# Substitutions in an antibody Fv modelled against a HicB family protein

The starting design was an antibody Fv that sat across a helical face and a neighbouring strand of its target, a bacterial HicB family protein.

Target sequence: MLEYKGYVGTVEPDEGAFIGRVVGLRDVITFEGETYREVEQAFRDSIDDYLAFCAERGEQPDRTFKGRIPLRLTPEVHRRAAARAEAEGLSLNQWIAKRIEAAVARP

Starting design: VH: EVQLVESGGGLVQPGGSLRLSCAASGFTISSPWMHWVRQAPGKGLEWVAKIKPNVRKTYYADSVKGRFTISADTSKNTAYLQMNSLRAEDTAVYYCSRSRAFLFSSFPFYWGQGTLVTVSS VL: DIQMTQSPSSLSASVGDRVTITCRASQDIGDWLAWYQQKPGKAPKLLIYSADKLQSGVPSRFSGSRSGTDFTLTISSLQPEDFATYYCQQDYDEPQSTFGQGTKVEIK

Co-folded model of the target and the binder:
């Protein structure tokens, strides 16, 4: 977990490098680096550039974690996800959240 | 406050070499994509090369592969284009440009004013 | 590699006209397209990124849209300062990036 100017970032390995994202925002802020120190610096650089972008537009930077997203699935994926959720004794929302949590924690 | 200042252009003979510099200020060049884009007299834009220093990714247009090398020196906050085996068709204004650091896309949003390279005997 | 075919190569229009410029990609590139304006003797200026997003400081009369592999830059009411050459650029294929050939817009 990285923190800078009130933003929190997560980092994952990706094909010989590290890729990261600022969490809890609607706006997408990404960063990457080959070493952990480089990805830490990239995190700060991306935040600074995002803040400059917002200032140029006269817009308030996004700072809100909501945990709610609209989701659209194909009918086939929807049916398969619902069937898997039922088999695991979960609501569809709980099952999707569980799969997303596993996916974002993945090395 | 963001600035990109290209330098190193000039007159050079065919087969010669030249190194262009792009000095950056107001941001750190390690995170965004840095580009070289050229424009021959009276012609359109041609993308030449791009670099993302923090992941050491470099890409080149087919027209310059094996002859040109893009690099960055983060301690000097400067990108470079080493141009070898120059040809008359390399004559152009060379622009340095940068992307947003926080987006995956590499679209240049800020451009320098360019430096002229003339390759002729 | 991905070819960008831009049309028309030039056009003439009057102040106040609606102007439309098109780029066609040789394959599906999603929304990975940008539009630039270049005035004589000046560096290009980004107008639209990600197919339809307006860059900071660009007048709202400029807009972008996508239909499949066809991308359109629209100027809703042409102004005298819009005399320029316009370029599209794809950045879908990470190893390569390409510009369209350009469209020169002349004000009558």
């Amino acid at each position: 977990m990285l923190e800078y100017k009130g933003y929190v970032g997560t980092v994952e390995p990706d094909e010989g490098a590290f890729i990261g994202r600022v969490v809890g925002l609607r706006d997408v802020i990404t960063f990457e680096g080959e070493t952990y120190r480089e990805v830490e610096q990239a995190f700060r650089d991306s935040i600074d550039d995002y803040l400059a972008f917002c200032a140029e537009r006269g817009e308030q930077p996004d700072r809100t974690f909501k945990g709610r997203i609209p989701l659209r699935l194909t009918p086939e994926v929807h049916r398969r996800a619902a069937a898997r959720a039922e088999a695991e004794g979960l609501s569809l929302n709980q099952w999707i959240a569980k799969r997303i949590e596993a996916a974002v924690a993945r090395p | 406050e963001v600035q990109l200042v290209e330098s190193g252009g000039g007159l050079v003979q065919p087969g010669g070499s030249l190194r262009l510099s792009c000095a950056a200020s107001g941001f750190t060049i390690s995170s965004p994509w840095m580009h070289w884009v050229r424009q021959a007299p009276g012609k359109g834009l041609e993308w030449v090369a791009k670099i993302k220093p923090n992941v050491r990714k470099t890409y080149y247009a087919d027209s310059v592969k094996g002859r040109f090398t893009i690099s960055a020196d983060t301690s000097k906050n400067t990108a470079y284009l080493q141009m070898n085996s120059l040809r008359a068709e390399d004559t152009a204004v060379y622009y340095c440009s940068r992307s947003r650091a926080f987006l995956f896309s590499s679209f240049p949003f800020y451009w320098g004013q360019g430096t002229l390279v003339t390759v002729s005997s | 590699d991905i070819q960008m075919t831009q049309s028309p190569s030039s056009l003439s229009a009057s102040v106040g006209d609606r102007v439309t410029i098109t780029c066609r990609a040789s394959q599906d590139i999603g929304d990975w397209l940008a539009w630039y304006q270049q005035k004589p003797g000046k560096a290009p200026k980004l107008l639209i990124y990600s197919a339809d997003k307006l860059q900071s400081g660009v007048p709202s009369r400029f807009s972008g849209s996508r239909s499949g592999t066809d991308f359109t830059l629209t100027i809703s009411s042409l102004q005298p300062e819009d005399f320029a050459t316009y370029y599209c650029q794809q950045d879908y294929d990470e190893p390569q990036s390409t510009f369209g050939q350009g469209t020169k817009v002349e004000i009558k």

All structures were computed, and each outcome came from comparing predicted interfaces, with nothing measured. Binder residues are labelled VH or VL and numbered sequentially along each chain, without an antibody numbering scheme.

The site was largely acidic. In CDR-H3, VH Arg98 and Arg100 formed salt bridges with target Asp49, the latter also reaching target Glu56, while VH Phe102 lay between strand and helix. VH Ser30 and Ser31 in CDR-H1 hydrogen-bonded to target Asp45. CDR-H2 covered target Glu32 through Glu34, with VH Arg56 pairing with target Glu34 and Glu38. CDR-L2 met target Arg57.

## 1. VH Asn54→Val

The VH Asn54→Val variant ranked worse than the starting design. In CDR-H2, the asparagine had hydrogen-bonded to the backbone of target Glu32, and its own backbone to that of target Glu34. The variant could not be placed reliably, so a poor fit of branched, nonpolar valine against this polar edge was only an inference.

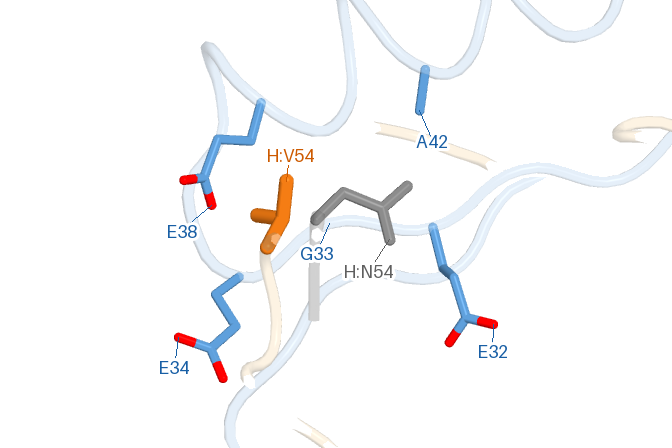
VH Asn54→Val laid onto the earlier pose, with the old side chain in gray, the new one in orange, and target residues including Glu32, Gly33 and Glu34 in blue. Here and below, any dashes link polar atoms that lie close in one sampled model; the description keeps to bonds found in a majority of the models.

## 2. VL Ser56→Asn

With VL Ser56→Asn, predicted binding was essentially unchanged, and serine stayed. This CDR-L2 residue had rested against target Arg57. Asparagine kept that contact, leaned on target Glu56 and hydrogen-bonded to its backbone, showing that extra contacts need not improve a design.

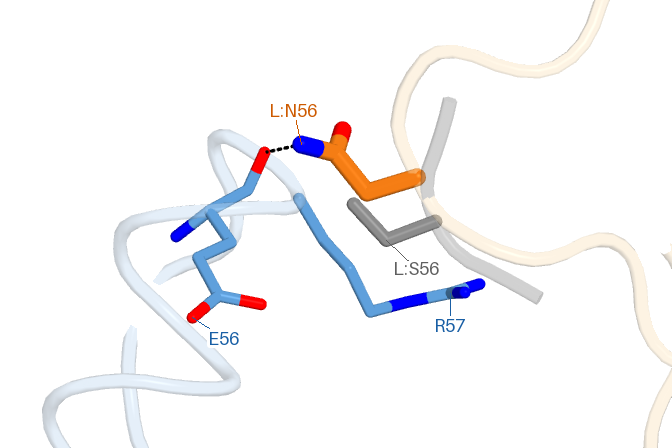
VL Ser56→Asn beside target Glu56 and Arg57.

## 3. VH Phe102→Asp

VH Phe102→Asp ranked far lower than the running best. The phenylalanine had nestled among target Ile29, Ser46, Asp49, Tyr50 and Phe53, with its backbone hydrogen-bonded to target Thr30. No dependable pose emerged for the variant. Aspartate probably gave up the ring's packing while bringing a negative charge close to target Asp49.

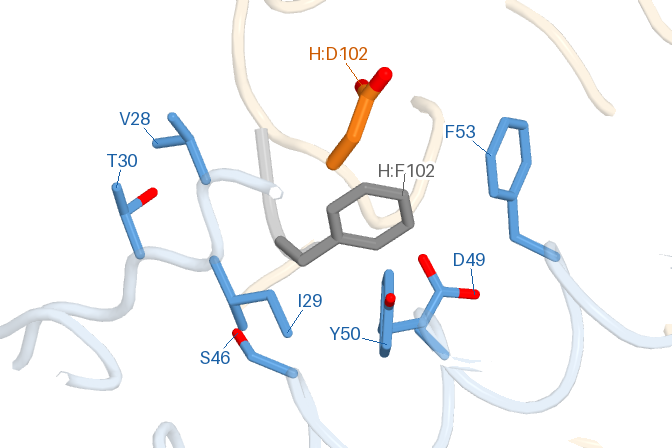
VH Phe102→Asp laid onto the earlier pose, among target Ile29, Asp49, Tyr50 and Phe53.

## 4. VL Gln55→Gly

Predicted binding was far stronger with VL Gln55→Gly, and this variant became the running best. Glutamine and glycine alike only grazed target Arg57 from CDR-L2, and the gains appeared in CDR-H3. VH Arg100 added a hydrogen bond to the backbone of target Asp49, VH Phe109 settled against target Phe53, and VH Tyr110 hydrogen-bonded to target Glu56. Removing the side chain may have given the neighbouring loops the room or flexibility to approach the helix.

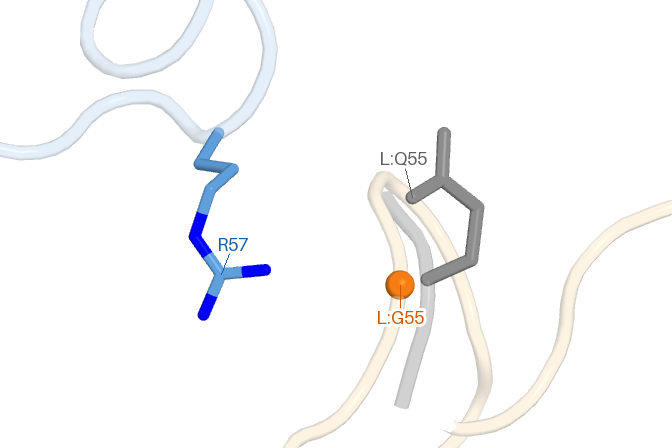
VL Gln55→Gly near target Arg57.

## 5. VH Arg100→Asn / VH Leu103→Phe / VL Leu54→Glu

The combination VH Arg100→Asn / VH Leu103→Phe / VL Leu54→Glu ranked far worse than the running best. VH Arg100 had bridged target Asp49 and Glu56, VH Leu103 had brushed target Val28 and Thr30, and the VL Leu54 backbone had hydrogen-bonded to target Arg57. Removing a positive charge and adding a negative one plausibly suited this acidic surface poorly. However, the variant's placement was uncertain, and no single substitution could be blamed.

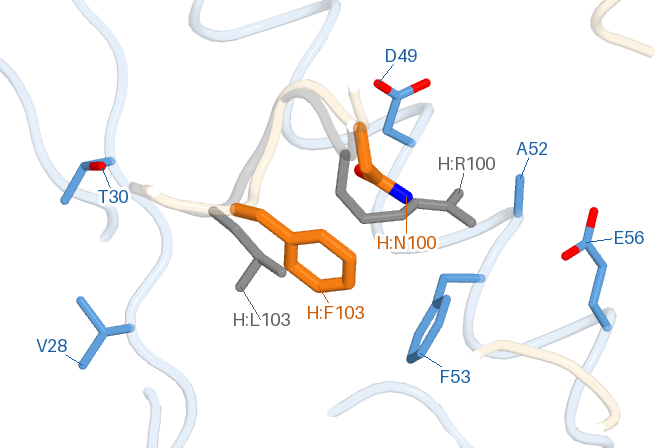
VH Arg100→Asn / VH Leu103→Phe with target Val28, Thr30, Asp49, Phe53 and Glu56.

## 6. VH Ser31→Ile

VH Ser31→Ile was predicted to bind far worse. Serine had both touched and hydrogen-bonded to target Asp45. Isoleucine lay against target Ala42 and Asp45 but lacked the hydrogen bond, and neighbouring VH Ser30 lost its own bond to that aspartate. Nonpolar bulk was apparently a poor exchange for a hydroxyl beside a carboxylate.

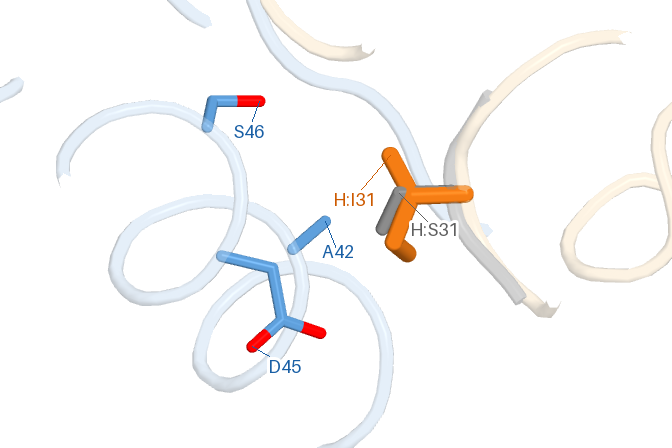
VH Ser31→Ile facing target Ala42, Asp45 and Ser46.

## 7. VL Tyr49→Leu

The framework substitution VL Tyr49→Leu ranked much lower. Tyrosine had pressed against target Phe53, whereas leucine made no lasting contact with the target. The shorter side chain probably could not reach the ring, suggesting that a residue outside the CDRs helped hold the interface together.

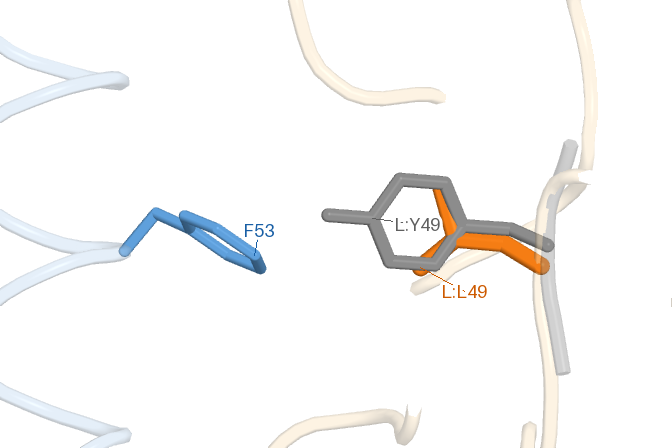
VL Tyr49→Leu beside target Phe53.

## 8. VH Phe102→Ala

Predicted binding was far weaker with VH Phe102→Ala. The resulting complex was too uncertain for its contacts to be read, but a methyl group could hardly fill the space among target Ile29, Tyr50 and Phe53. Because alanine carries no charge, the result suggested that losing the ring was costly even without the repulsion proposed for aspartate.

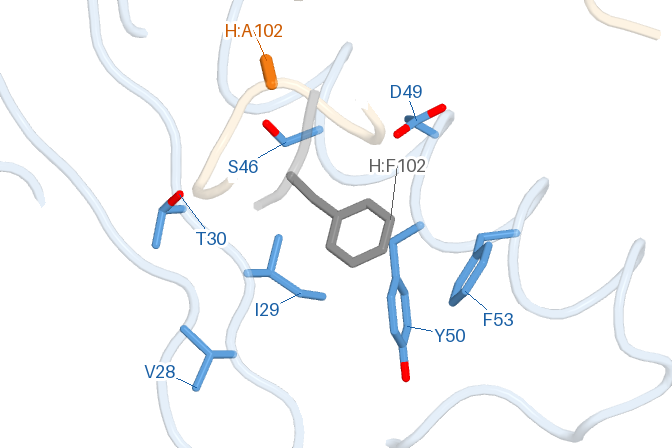
VH Phe102→Ala laid onto the earlier pose, among target Ile29, Tyr50 and Phe53.

## 9. VH Arg100→Lys

VH Arg100→Lys ranked far worse. Lysine kept the salt bridge to target Asp49 and the contact with target Phe53, but lost the bridge to target Glu56 and the hydrogen bond to the Asp49 backbone. VH Ser30 also lost its bond to target Asp45. Positive charge alone seemed insufficient, perhaps because arginine's broad guanidinium group can engage several partners at once.

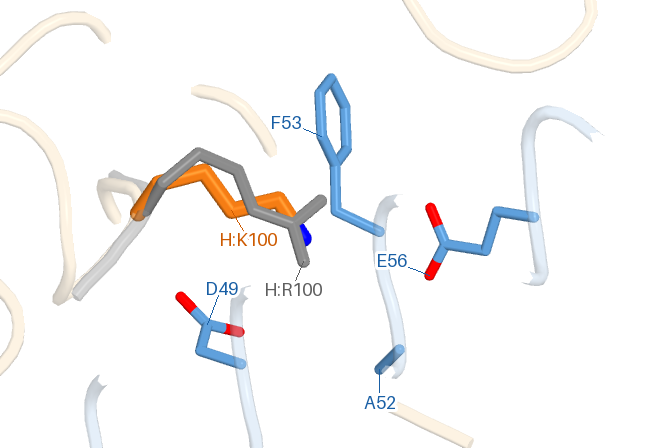
VH Arg100→Lys with target Asp49, Ala52, Phe53 and Glu56.

## 10. VH Leu103→Ser

The variant carrying VH Leu103→Ser was predicted to bind much worse. Leucine had made only glancing contact with target Val28 and Thr30, and the variant had no trustworthy pose, so the contacts did not explain the size of the loss. The leucine may have supported the shape of CDR-H3 next to VH Phe102.

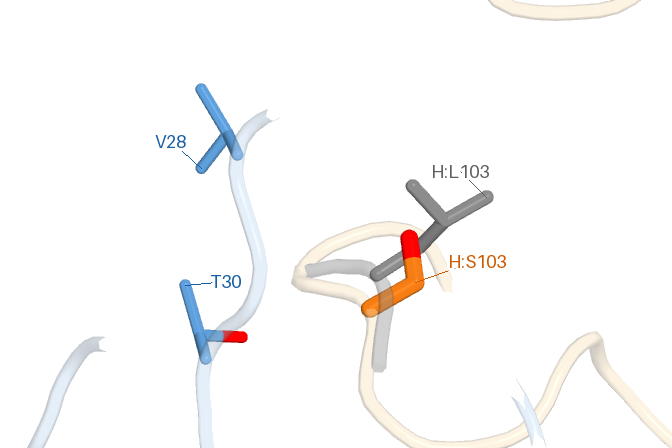
VH Leu103→Ser laid onto the earlier pose, near target Val28 and Thr30.

## 11. VL Leu54→His

VL Leu54→His ranked higher and joined VL Gln55→Gly in the running best. The backbone at this position hydrogen-bonded to target Arg57 both before and after. Elsewhere, VH Asn54 regained the backbone bond to target Glu34 seen in the starting design, while VH Ser30 lost its bond to target Asp45. These distant changes offered no clear explanation for the improvement.

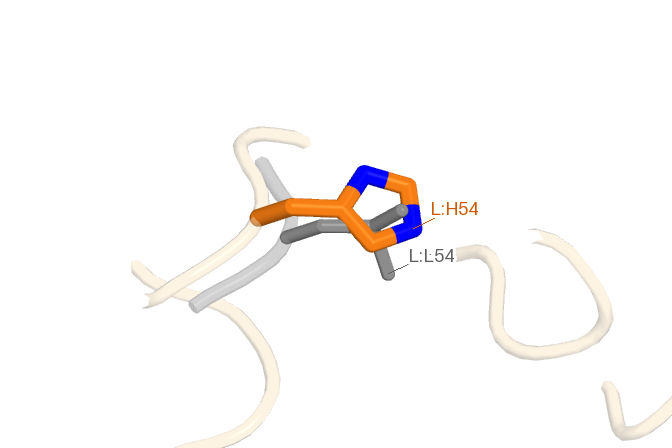
VL Leu54→His, with no target residue near enough to be drawn.

## 12. VH Val55→Ile

VH Val55→Ile ranked about level with the running best and was not kept. Valine had lain against target Glu32 and Gly33, and the larger isoleucine also reached target Glu34. Meanwhile, VH Lys52 lost a salt bridge it had by then formed with target Glu32, and VH Asn54 lost its backbone bond to target Glu34. The gain and losses may have offset each other.

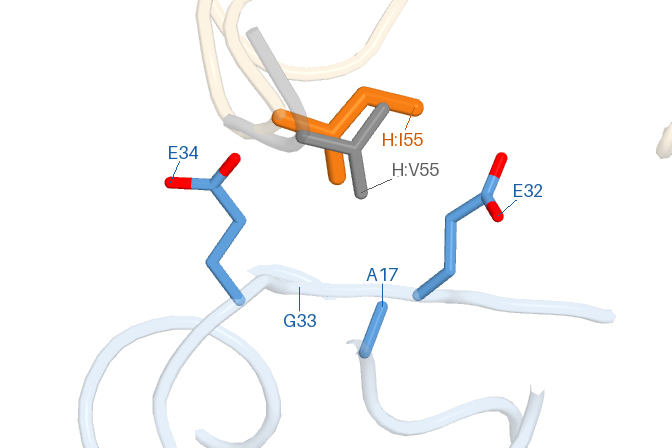
VH Val55→Ile near target Glu32, Gly33 and Glu34.

## 13. VH Phe102→Val / VL Gly55→Asn / VL Ser56→Asp

Together, VH Phe102→Val / VL Gly55→Asn / VL Ser56→Asp made predicted binding far weaker. The variant, which could not be positioned with confidence, lacked both the aromatic ring and the helpful glycine. It also put a negative charge where VL Ser56 had been hydrogen-bonding to target Glu56. Earlier results made the missing ring a likely contributor, but the effects could not be separated.

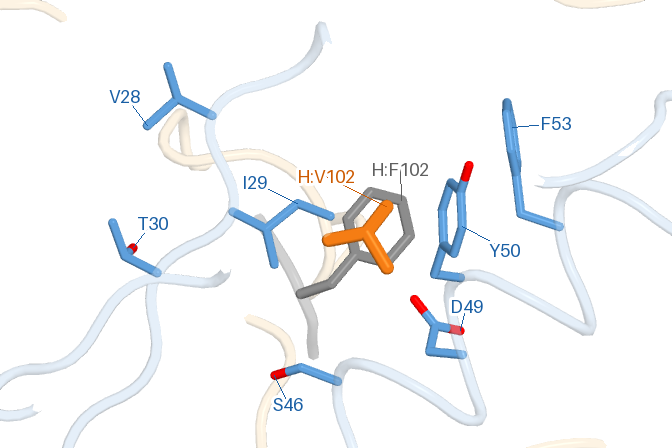
VH Phe102→Val among target Ile29, Ser46, Tyr50 and Phe53.

## 14. VH Lys52→Gln

With VH Lys52→Gln, the design ranked lower. Glutamine still rested against target Glu32 but, being neutral, could not keep lysine's salt bridge. That bridge had also vanished with VH Val55→Ile at no net cost, so the positive charge near this acidic patch may have mattered more than the particular pairing.

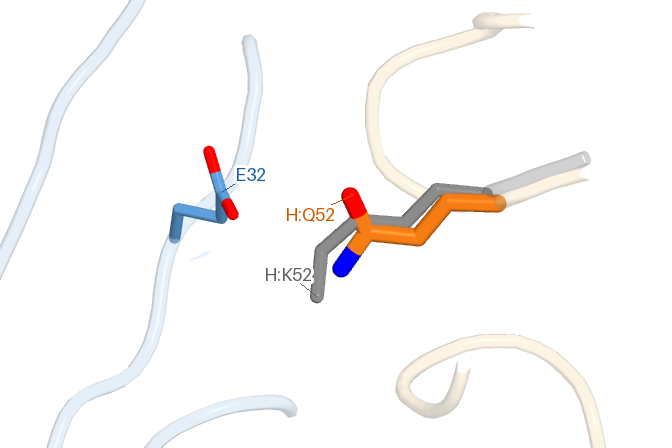
VH Lys52→Gln beside target Glu32.

## 15. VH Asn54→Ser

VH Asn54→Ser left the ranking about the same, and asparagine was retained. Serine reproduced the hydrogen bonds to the backbones of target Glu32 and Glu34. Set beside the earlier valine result, this suggested that the position accommodated small polar residues more readily than a branched nonpolar one.

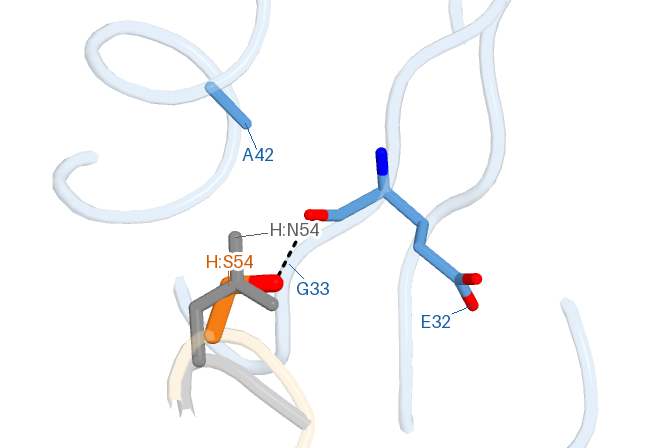
VH Asn54→Ser near target Glu32, Gly33 and Ala42.

## 16. VH Phe104→Val

Predicted binding held roughly steady with VH Phe104→Val, which was not carried forward. Phenylalanine had leaned on target Ile19 in the running best, whereas valine met target Thr30. Unlike VH Phe102, this CDR-H3 position did not appear to need an aromatic ring.

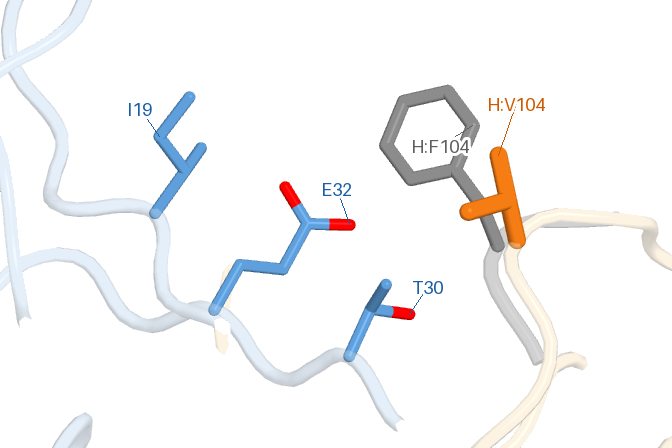
VH Phe104→Val with target Ile19, Thr30 and Glu32.

## 17. VH Thr28→Pro / VH Ser30→Arg / VH Phe104→Arg

The variant VH Thr28→Pro / VH Ser30→Arg / VH Phe104→Arg ranked better and became the running best. VH Pro28 brushed target Asp45, where threonine had made no stable contact. VH Ser30 had by then only grazed that aspartate, but arginine formed a salt bridge with it and lay along target Gln41. At VH position 104, contact moved from target Ile19 to Thr30.

The improvement came although VH Asn54 lost its hydrogen bonds to target Glu32 and Glu34. The new salt bridge and added positive charge were plausible reasons, but none of these substitutions was tried alone.

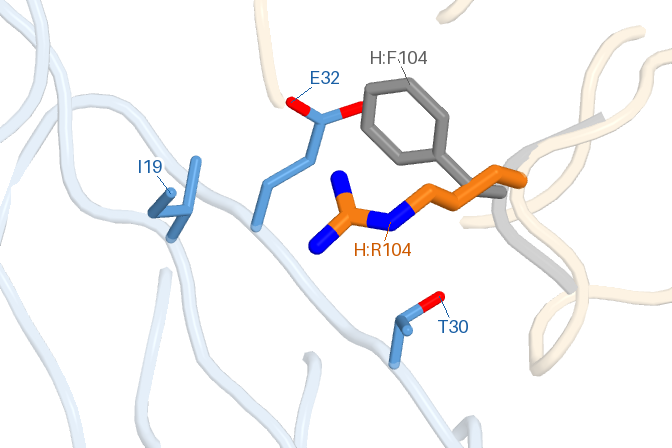
VH Phe104→Arg with target Ile19, Thr30 and Glu32.

## The final design and what the target favored

Variant 17 was the overall best, ranking far higher than the start, with a confidently predicted interface. It carried VH Thr28→Pro / VH Ser30→Arg / VH Phe104→Arg / VL Leu54→His / VL Gln55→Gly.

Final design: VH: EVQLVESGGGLVQPGGSLRLSCAASGFPIRSPWMHWVRQAPGKGLEWVAKIKPNVRKTYYADSVKGRFTISADTSKNTAYLQMNSLRAEDTAVYYCSRSRAFLRSSFPFYWGQGTLVTVSS VL: DIQMTQSPSSLSASVGDRVTITCRASQDIGDWLAWYQQKPGKAPKLLIYSADKHGSGVPSRFSGSRSGTDFTLTISSLQPEDFATYYCQQDYDEPQSTFGQGTKVEIK

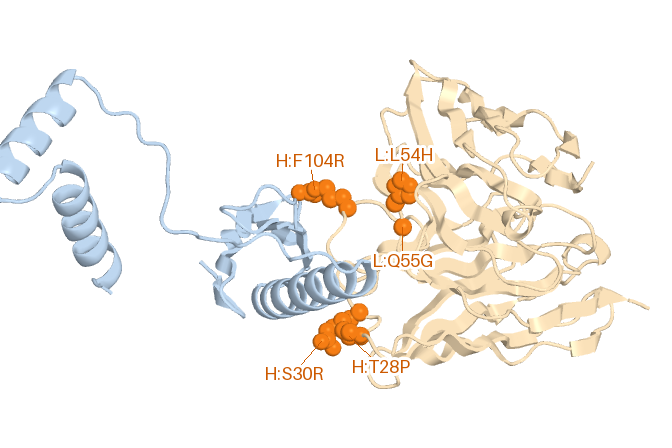
The whole final complex, with the target in pale blue, the binder in pale orange, and side chains that differ from the start as orange spheres.

The predictions favored aromatic packing around target Phe53, supplied by VH Phe102 between strand and helix and by VL Tyr49 from the framework. They also favored glycine at VL position 55, with which VH Phe109 and Tyr110 joined the interface. Histidine at VL position 54 and leucine at VH position 103 were preferred for reasons the contacts left open.

Around that core, the predictions favored positive charges and hydrogen-bond donors facing the target's acids: VH Arg100 for target Asp49 and Glu56, VH Lys52 for target Glu32, and VH Ser31 for target Asp45. VH Arg30 fitted this pattern but was tried only in combination, while VH Arg56 and Arg98 formed salt bridges and were never varied. There was some latitude at VH positions 55 and 104 and VL position 56, and VH position 54 accepted serine.

The changes to avoid, by these predictions, were shrinking VH Phe102 or VL Tyr49, replacing VH Arg100 even with lysine, neutralizing VH Lys52, making VH Leu103 small and polar, and putting branched nonpolar side chains at VH positions 31 or 54.